Side-chain substitutions in a minibinder for a glycosyltransferase

The target is a glycosyltransferase from Enterobacteriaceae: MFVGRLDEQKDPLTLIKAFELIEKKYPNVYLDIVGDGELKGHCEELVEKLKIQDKVIFHGWVEKPYSFYLNCNVFICPSKYEAFGFIFVEAAYFKKPIITTNVEGIPEVVVDSKMGYLIKPGNFLDLSKRMTNLLESNSLCVAMGEYGHKYVTSNFDIEKCIEKYQAVYDDL

The starting minibinder is: SAVRRLARALLEALRVARRVGPDAMERAIELAPQGMRILDNWRDGYITREQAIERLEELIEETERAIAEFERQAAQ

The two are predicted to dock like this:
Amino acid sequence: MFVGRLDEQKDPLTLIKAFELIEKKYPNVYLDIVGDGELKGHCEELVEKLKIQDKVIFHGWVEKPYSFYLNCNVFICPSKYEAFGFIFVEAAYFKKPIITTNVEGIPEVVVDSKMGYLIKPGNFLDLSKRMTNLLESNSLCVAMGEYGHKYVTSNFDIEKCIEKYQAVYDDL
Amino acid sequence: SAVRRLARALLEALRVARRVGPDAMERAIELAPQGMRILDNWRDGYITREQAIERLEELIEETERAIAEFERQAAQ
Repeated sequence: MFVGRLDEQKDPLTLIKAFELIEKKYPNVYLDIVGDGELKGHCEELVEKLKIQDKVIFHGWVEKPYSFYLNCNVFICPSKYEAFGFIFVEAAYFKKPIITTNVEGIPEVVVDSKMGYLIKPGNFLDLSKRMTNLLESNSLCVAMGEYGHKYVTSNFDIEKCIEKYQAVYDDL
Repeated sequence: SAVRRLARALLEALRVARRVGPDAMERAIELAPQGMRILDNWRDGYITREQAIERLEELIEETERAIAEFERQAAQ
């Protein structure tokens, strides 16, 4: 599952490339893409070119994507840059293992090899390997999801995050 | 501002929930991501300023109800 704007920052194209490399091995695995943005057309064209449109579902923008979190196995957003990383706090709260990138603030939220995997931006080959690791082990998904949940509810400084959002958006 | 009021309510909810226990803390923590999503949706252009304010006000009310419940639990 992916949640976020379909733009260069969130890099949904890297995710689609990685999914294509593994989808034939897992006939009952689907990629849910939740969001919209300027790259939607490019994502749809890539999905069609790779002939995986029957396994990739574009849901459009959803204001409250919580049911998608509850129903997914793995949360993936291979961002090229990320200032706040709040979508990973959400995924961890729902006990989902996370695959994302080792950029900016992400390592403060996602503990590599404990609650998911951090890859280099754009590296769809490594992304596909990490997807495979999680798809082949439900116990690993559960363990990483439980770790991530405990981490964001006890060790992550949610009060500091609230203060950062208040400072940025104070004019509302 | 609605954001400032929400931030104050969220921080108060966390403060009171901390006195009650881990279940109350988990409930209080759930509220903050909801506020952050409203703000990100406005930043990204998915909702208007007026829509964001309305959703923030609704979340403030929900947070204030949670604080009242936590205070009753803490008084026991």

All structures and effects on binding described here are computed, not measured.

The first step is M36F, in the binder's second helix, and I'd call it neutral for predicted binding. The starting design has no dependable placement on the target. F36 is modelled against target F86, I158, C161, I162 and Y165, a plausible setting for an aromatic ring, but this brings no clear advantage. The starting design remains the template, the best design so far and the basis for the next substitution.

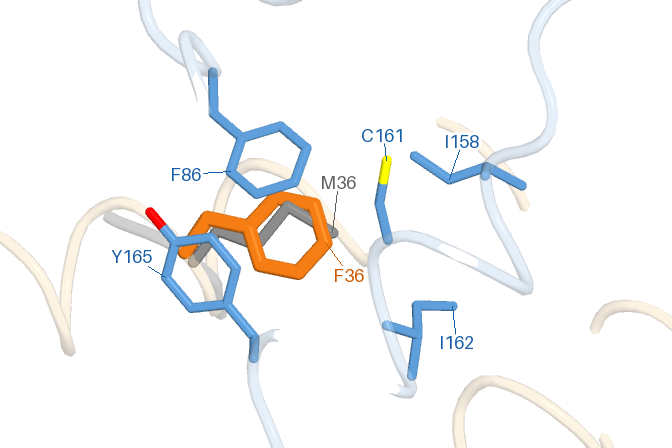
M36F beside target F86, I158, C161, I162 and Y165, with the old side chain gray, the new one orange and the target's residues blue. Here and below, any dashes link polar atoms that lie close in one sampled model; a bond that most other predictions lack is treated as absent in the text.

Following P33L, also in the second helix, the binder is predicted to bind far more strongly. It now takes a defined position, with L33 against target F86, V89 and Y93. Proline lacks a backbone NH and disrupts helices, so leucine probably helps both by regularizing the helix and by offering a nonpolar side chain to a nonpolar patch. This variant becomes the template.

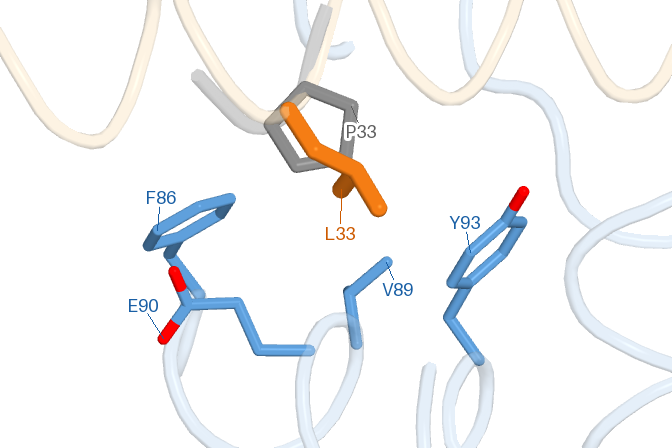
P33L with target F86, V89, E90 and Y93.

Once A2D and A32E are introduced together, the binder is expected to hold the target far more loosely. Binder position 2 keeps its backbone hydrogen bond to target L172. E32 lies against target I158 and I162, as the alanine does, but binder M36 loses both isoleucines and binder L14 loses target E159. A carboxylate crowded into this greasy site is a likely cause, although the pair cannot be separated. Neither is kept.

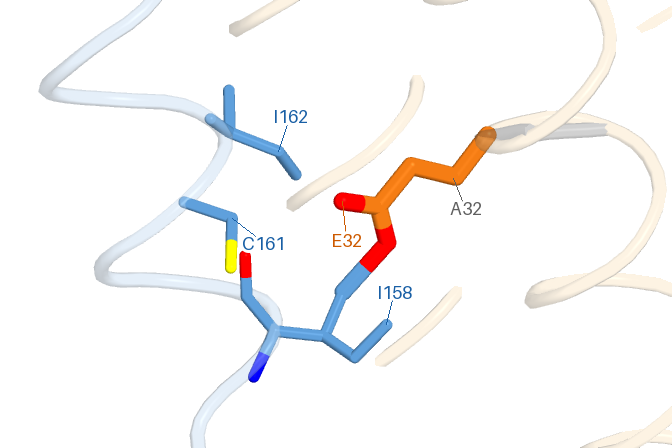
A32E with target I158, C161 and I162.

The next step pairs S1Y with Y46M, which I'd call a loss for predicted binding. At the binder's N-terminus, serine hydrogen-bonds to the backbone of target D170, whereas tyrosine only grazes target L172. In the loop after the second helix, M46 stays against target W61 but cannot reproduce the tyrosine's hydrogen bond to the backbone of target D36. Neighboring binder I47 also leaves W61. Either substitution could be responsible, and the template stands.

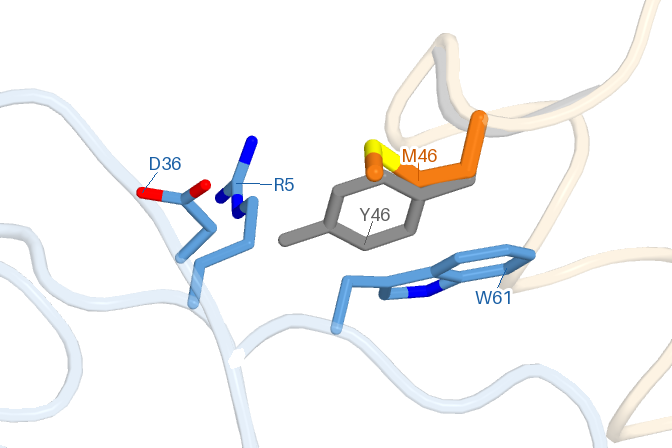
Y46M with target R5, D36 and W61.

Following A32Y, modelled binding is weaker. The ring adds target C161 to the alanine's contacts with I158 and I162, but binder M36 loses its hold on those same residues. Glutamate at position 32 is accompanied by a similar retreat of M36, which suggests that a large side chain here competes with its neighbor one turn along the helix. Alanine is retained.

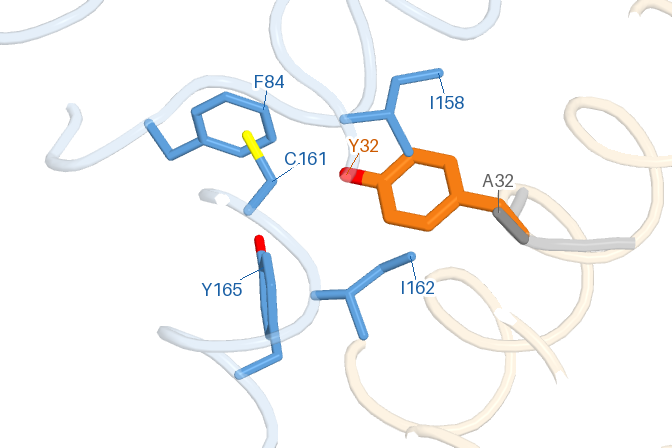
A32Y with target F84, I158, C161, I162 and Y165.

With S1E and R43K in place, the binder is predicted to bind far more loosely. E1 exchanges the serine's hydrogen bond to target D170 for a backbone bond to target L172, while K43 rests on target Y169 as the arginine does. Binder D40 gains a hydrogen bond to Y169, and binder I53 loses L172. Glutamate may be unwelcome near the acidic target D170 and D171, but the contacts do not clearly account for so large a drop. Both are discarded.

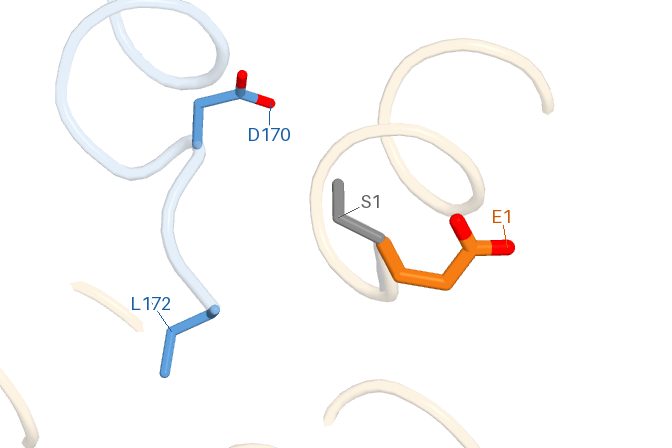
S1E with target D170 and L172.

The substitutions E26L and I29F, early in the second helix, make what I'd call a winning pair for predicted binding. L26 gives up the glutamate's hydrogen bond to target H149 and settles against target Y93. F29 keeps the isoleucine's contacts with target Y93 and T153 and extends to V89, V152 and I158. Binder E30 also gains a hydrogen bond to Y93, although binder L33 loses V89. Broader nonpolar burial plausibly outweighs the losses, and the two enter the template together.

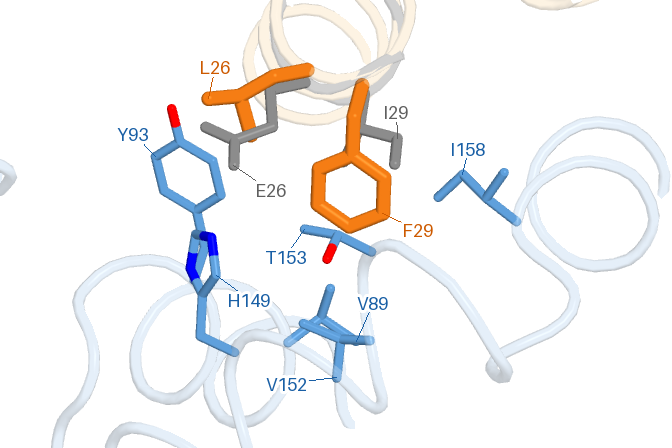
E26L and I29F with target V89, Y93, H149, V152, T153 and I158.

Following M36F, now tried on this template, the binder is expected to bind about as strongly as before. Methionine and phenylalanine both meet target F86, I158, C161, I162 and Y165, while binder D40 slips away from Y165 in the variant. The site appears to accept either large hydrophobic side chain. M36 stays.

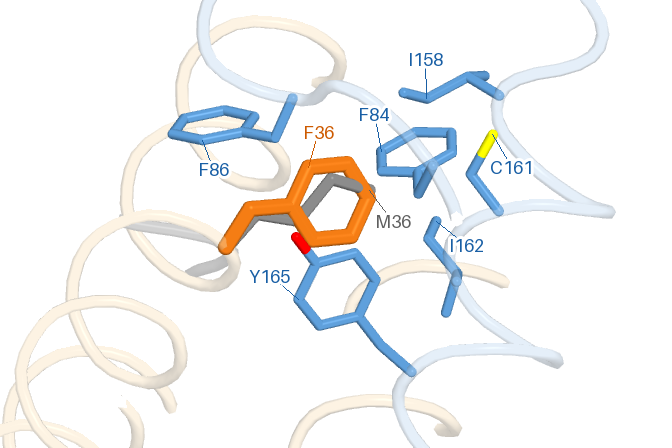
M36F with target F84, F86, I158, C161, I162 and Y165.

Once R37K and D44F are made, predicted binding becomes far weaker. In the template, binder R37 lies along target P65 and F86 and forms a salt bridge with E90, while binder D44 has a backbone hydrogen bond with target R5. The variant cannot be placed reliably, so it has no contacts to compare. Lysine keeps the charge but lacks arginine's reach and flat guanidinium group, and phenylalanine puts a bulky ring in a polar setting. Either could matter, and neither is carried forward.

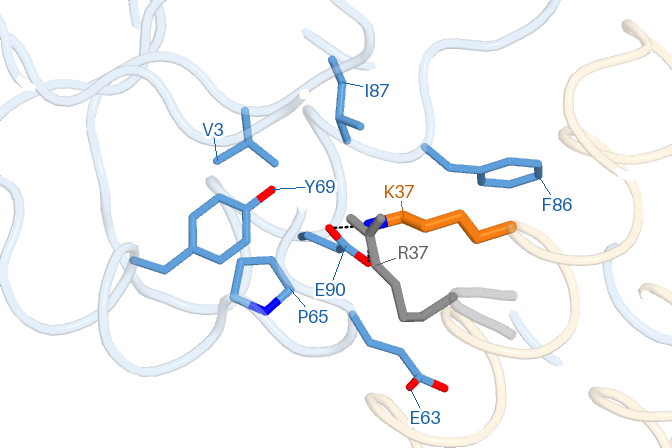
R37K with target V3, E63, P65, Y69, F86, I87 and E90.

Taken alone, Y46M is a substitution I'd call neutral for modelled binding. Methionine again preserves contact with target W61 and forfeits the hydrogen bond to target D36, so that bond seems dispensable. This points toward S1Y as the costlier member of the earlier pair, though the template has since changed. Y46 remains.

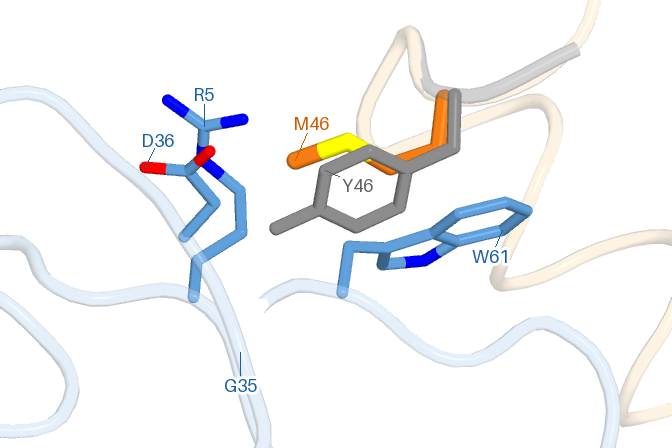
Y46M with target R5, G35, D36 and W61.

Following A7S, in the first helix, predicted affinity is about the same. Serine touches target Q166 just as alanine does, and its hydroxyl gains no hydrogen bond with the target. Either small residue seems adequate, and the template keeps alanine.

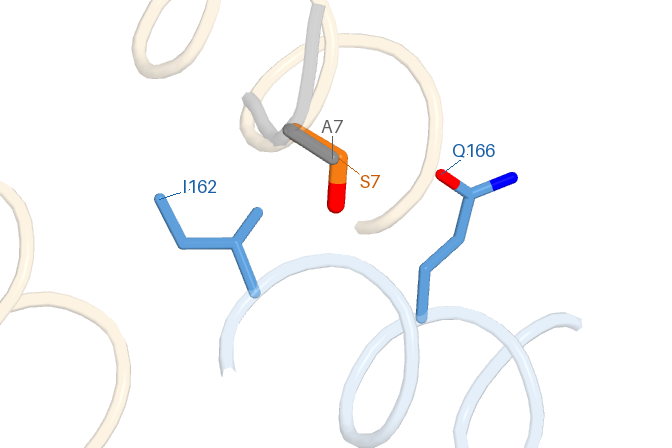
A7S with target I162 and Q166.

When L39Y and N41F are installed in the second helix, the binder is expected to grip the target far more loosely. Y39 meets target Y165 and Y169, which leucine already reaches. F41 lies against target W61 and E63 but lacks the asparagine's hydrogen bond to the E63 backbone. Binder E30 also loses its hydrogen bond to target Y93, and binder D40 leaves Y165. The added bulk may shift the whole helix, though neither ring can be singled out. The pair is set aside.

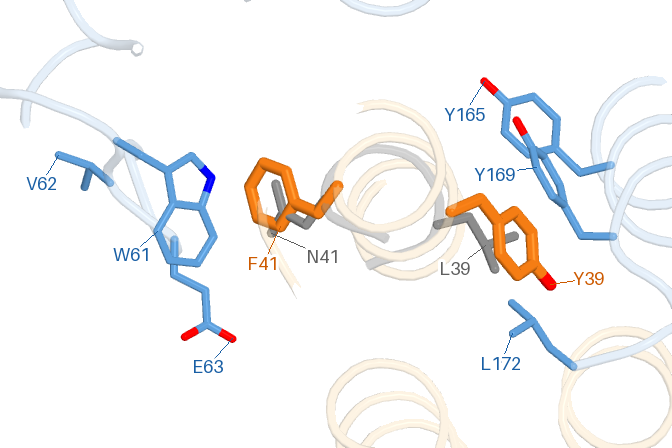
L39Y and N41F with target W61, V62, E63, Y165, Y169 and L172.

I'd call L33E a heavy loss for predicted binding. Leucine sits against target F86 and Y93, whereas with glutamate the binder no longer finds a convincing position. The likely penalty is a negative charge pressed into an aromatic patch close to target E90. Since glutamate is comfortable in helices, the earlier benefit of leucine probably involves its hydrophobic side chain as well as the removal of proline. L33 is kept.

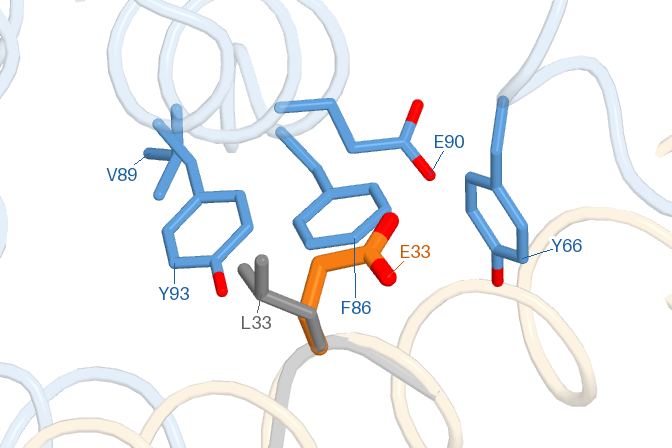
L33E, laid onto the template's pose, with target Y66, F86, V89, E90 and Y93.

Following A2R and R55Y, the binder is predicted to bind more weakly. R2 keeps the backbone hydrogen bond to target L172 and adds contact with that residue. In the third helix, Y55 still touches target E63 but cannot form the arginine's salt bridge with it. Losing that charge pair is a reasonable explanation, though it is not tested separately. The template is unchanged.

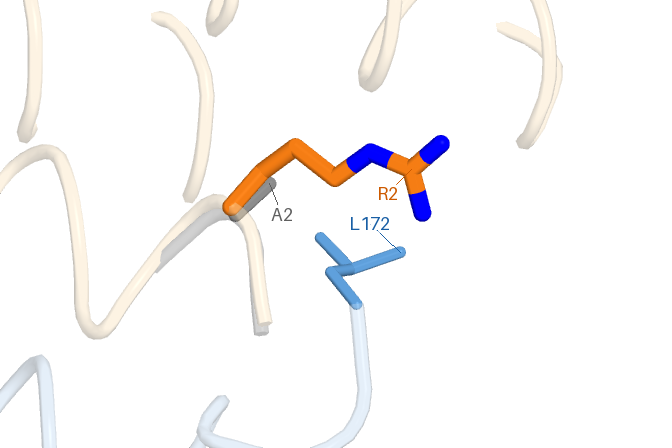
A2R with target L172.

Once L33M and G35Y are both present, the modelled binder holds the target more tightly. M33 preserves the leucine's contacts with target F86 and Y93 and also reaches E90. Glycine at binder position 35 has no consistent partner, whereas tyrosine lies against target I162 and Y165 and hydrogen-bonds to the backbone of I162 and Q166. Filling this vacant space, and replacing a flexible glycine within a helix, could explain the gain, but methionine may contribute too. Both join the template.

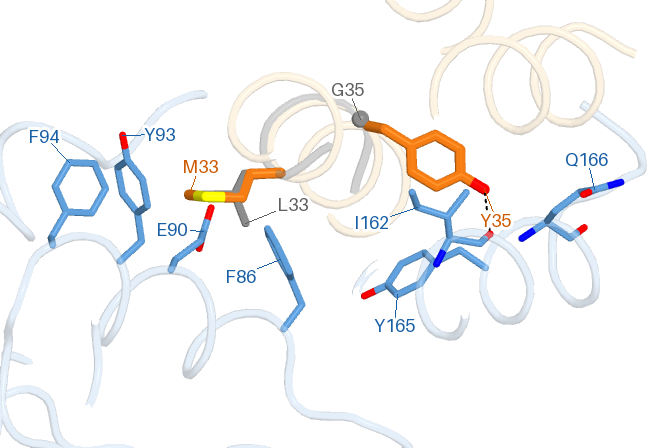
L33M and G35Y with target F86, E90, Y93, F94, I162, Y165 and Q166.

Together, F29Y and D44E are what I'd call a large setback for predicted binding. Y29 retains the phenylalanine's contacts with target V89, Y93, V152, T153 and I158 and adds a hydrogen bond to the V152 backbone. E44 keeps the aspartate's interactions with target R5 but brings its charge close to target D7. That repulsion, or the cost of burying a hydroxyl, may outweigh the new bond. Neither substitution is retained.

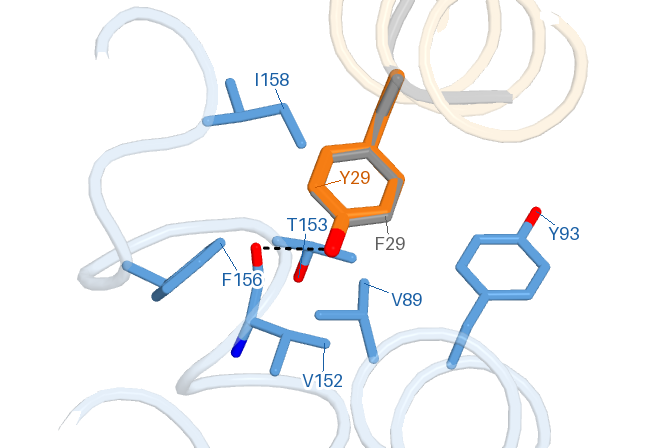
F29Y with target V89, Y93, V152, T153, F156 and I158.

The best design overall carries E26L, I29F, P33M and G35Y relative to the start. It is predicted to bind far more strongly, with a confidently modelled interface.

Its sequence is: SAVRRLARALLEALRVARRVGPDAMLRAFELAMQYMRILDNWRDGYITREQAIERLEELIEETERAIAEFERQAAQ

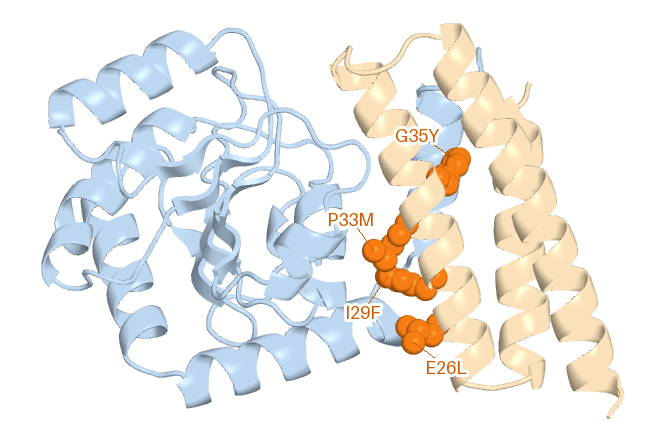
The whole final complex, with the target pale blue, the binder pale orange and the side chains that differ from the start as orange spheres.

The predictions favor a binder whose second helix lays a hydrophobic face across target F86, V89, Y93, I158, I162 and Y165. Binder position 33 has the clearest individual effect, suiting leucine or methionine but not proline or glutamate. Leucine at 26 and phenylalanine at 29 are favored as a pair, as are methionine at 33 and tyrosine at 35. Position 36 accepts methionine or phenylalanine, while position 32 is best left as alanine, apparently to leave it room.

Around this core, the predictions favor keeping binder R37 and R55 opposite target E90 and E63, S1 beside target D170, L39 against target Y165 and Y169, N41 at the E63 backbone and D44 beside target R5, although the evidence for these comes from paired substitutions. Binder position 7 tolerates alanine or serine, and position 46 tyrosine or methionine. The features to avoid are charge in the nonpolar core, added acidic groups near the target's own, and extra bulk where a smaller residue already makes the contact.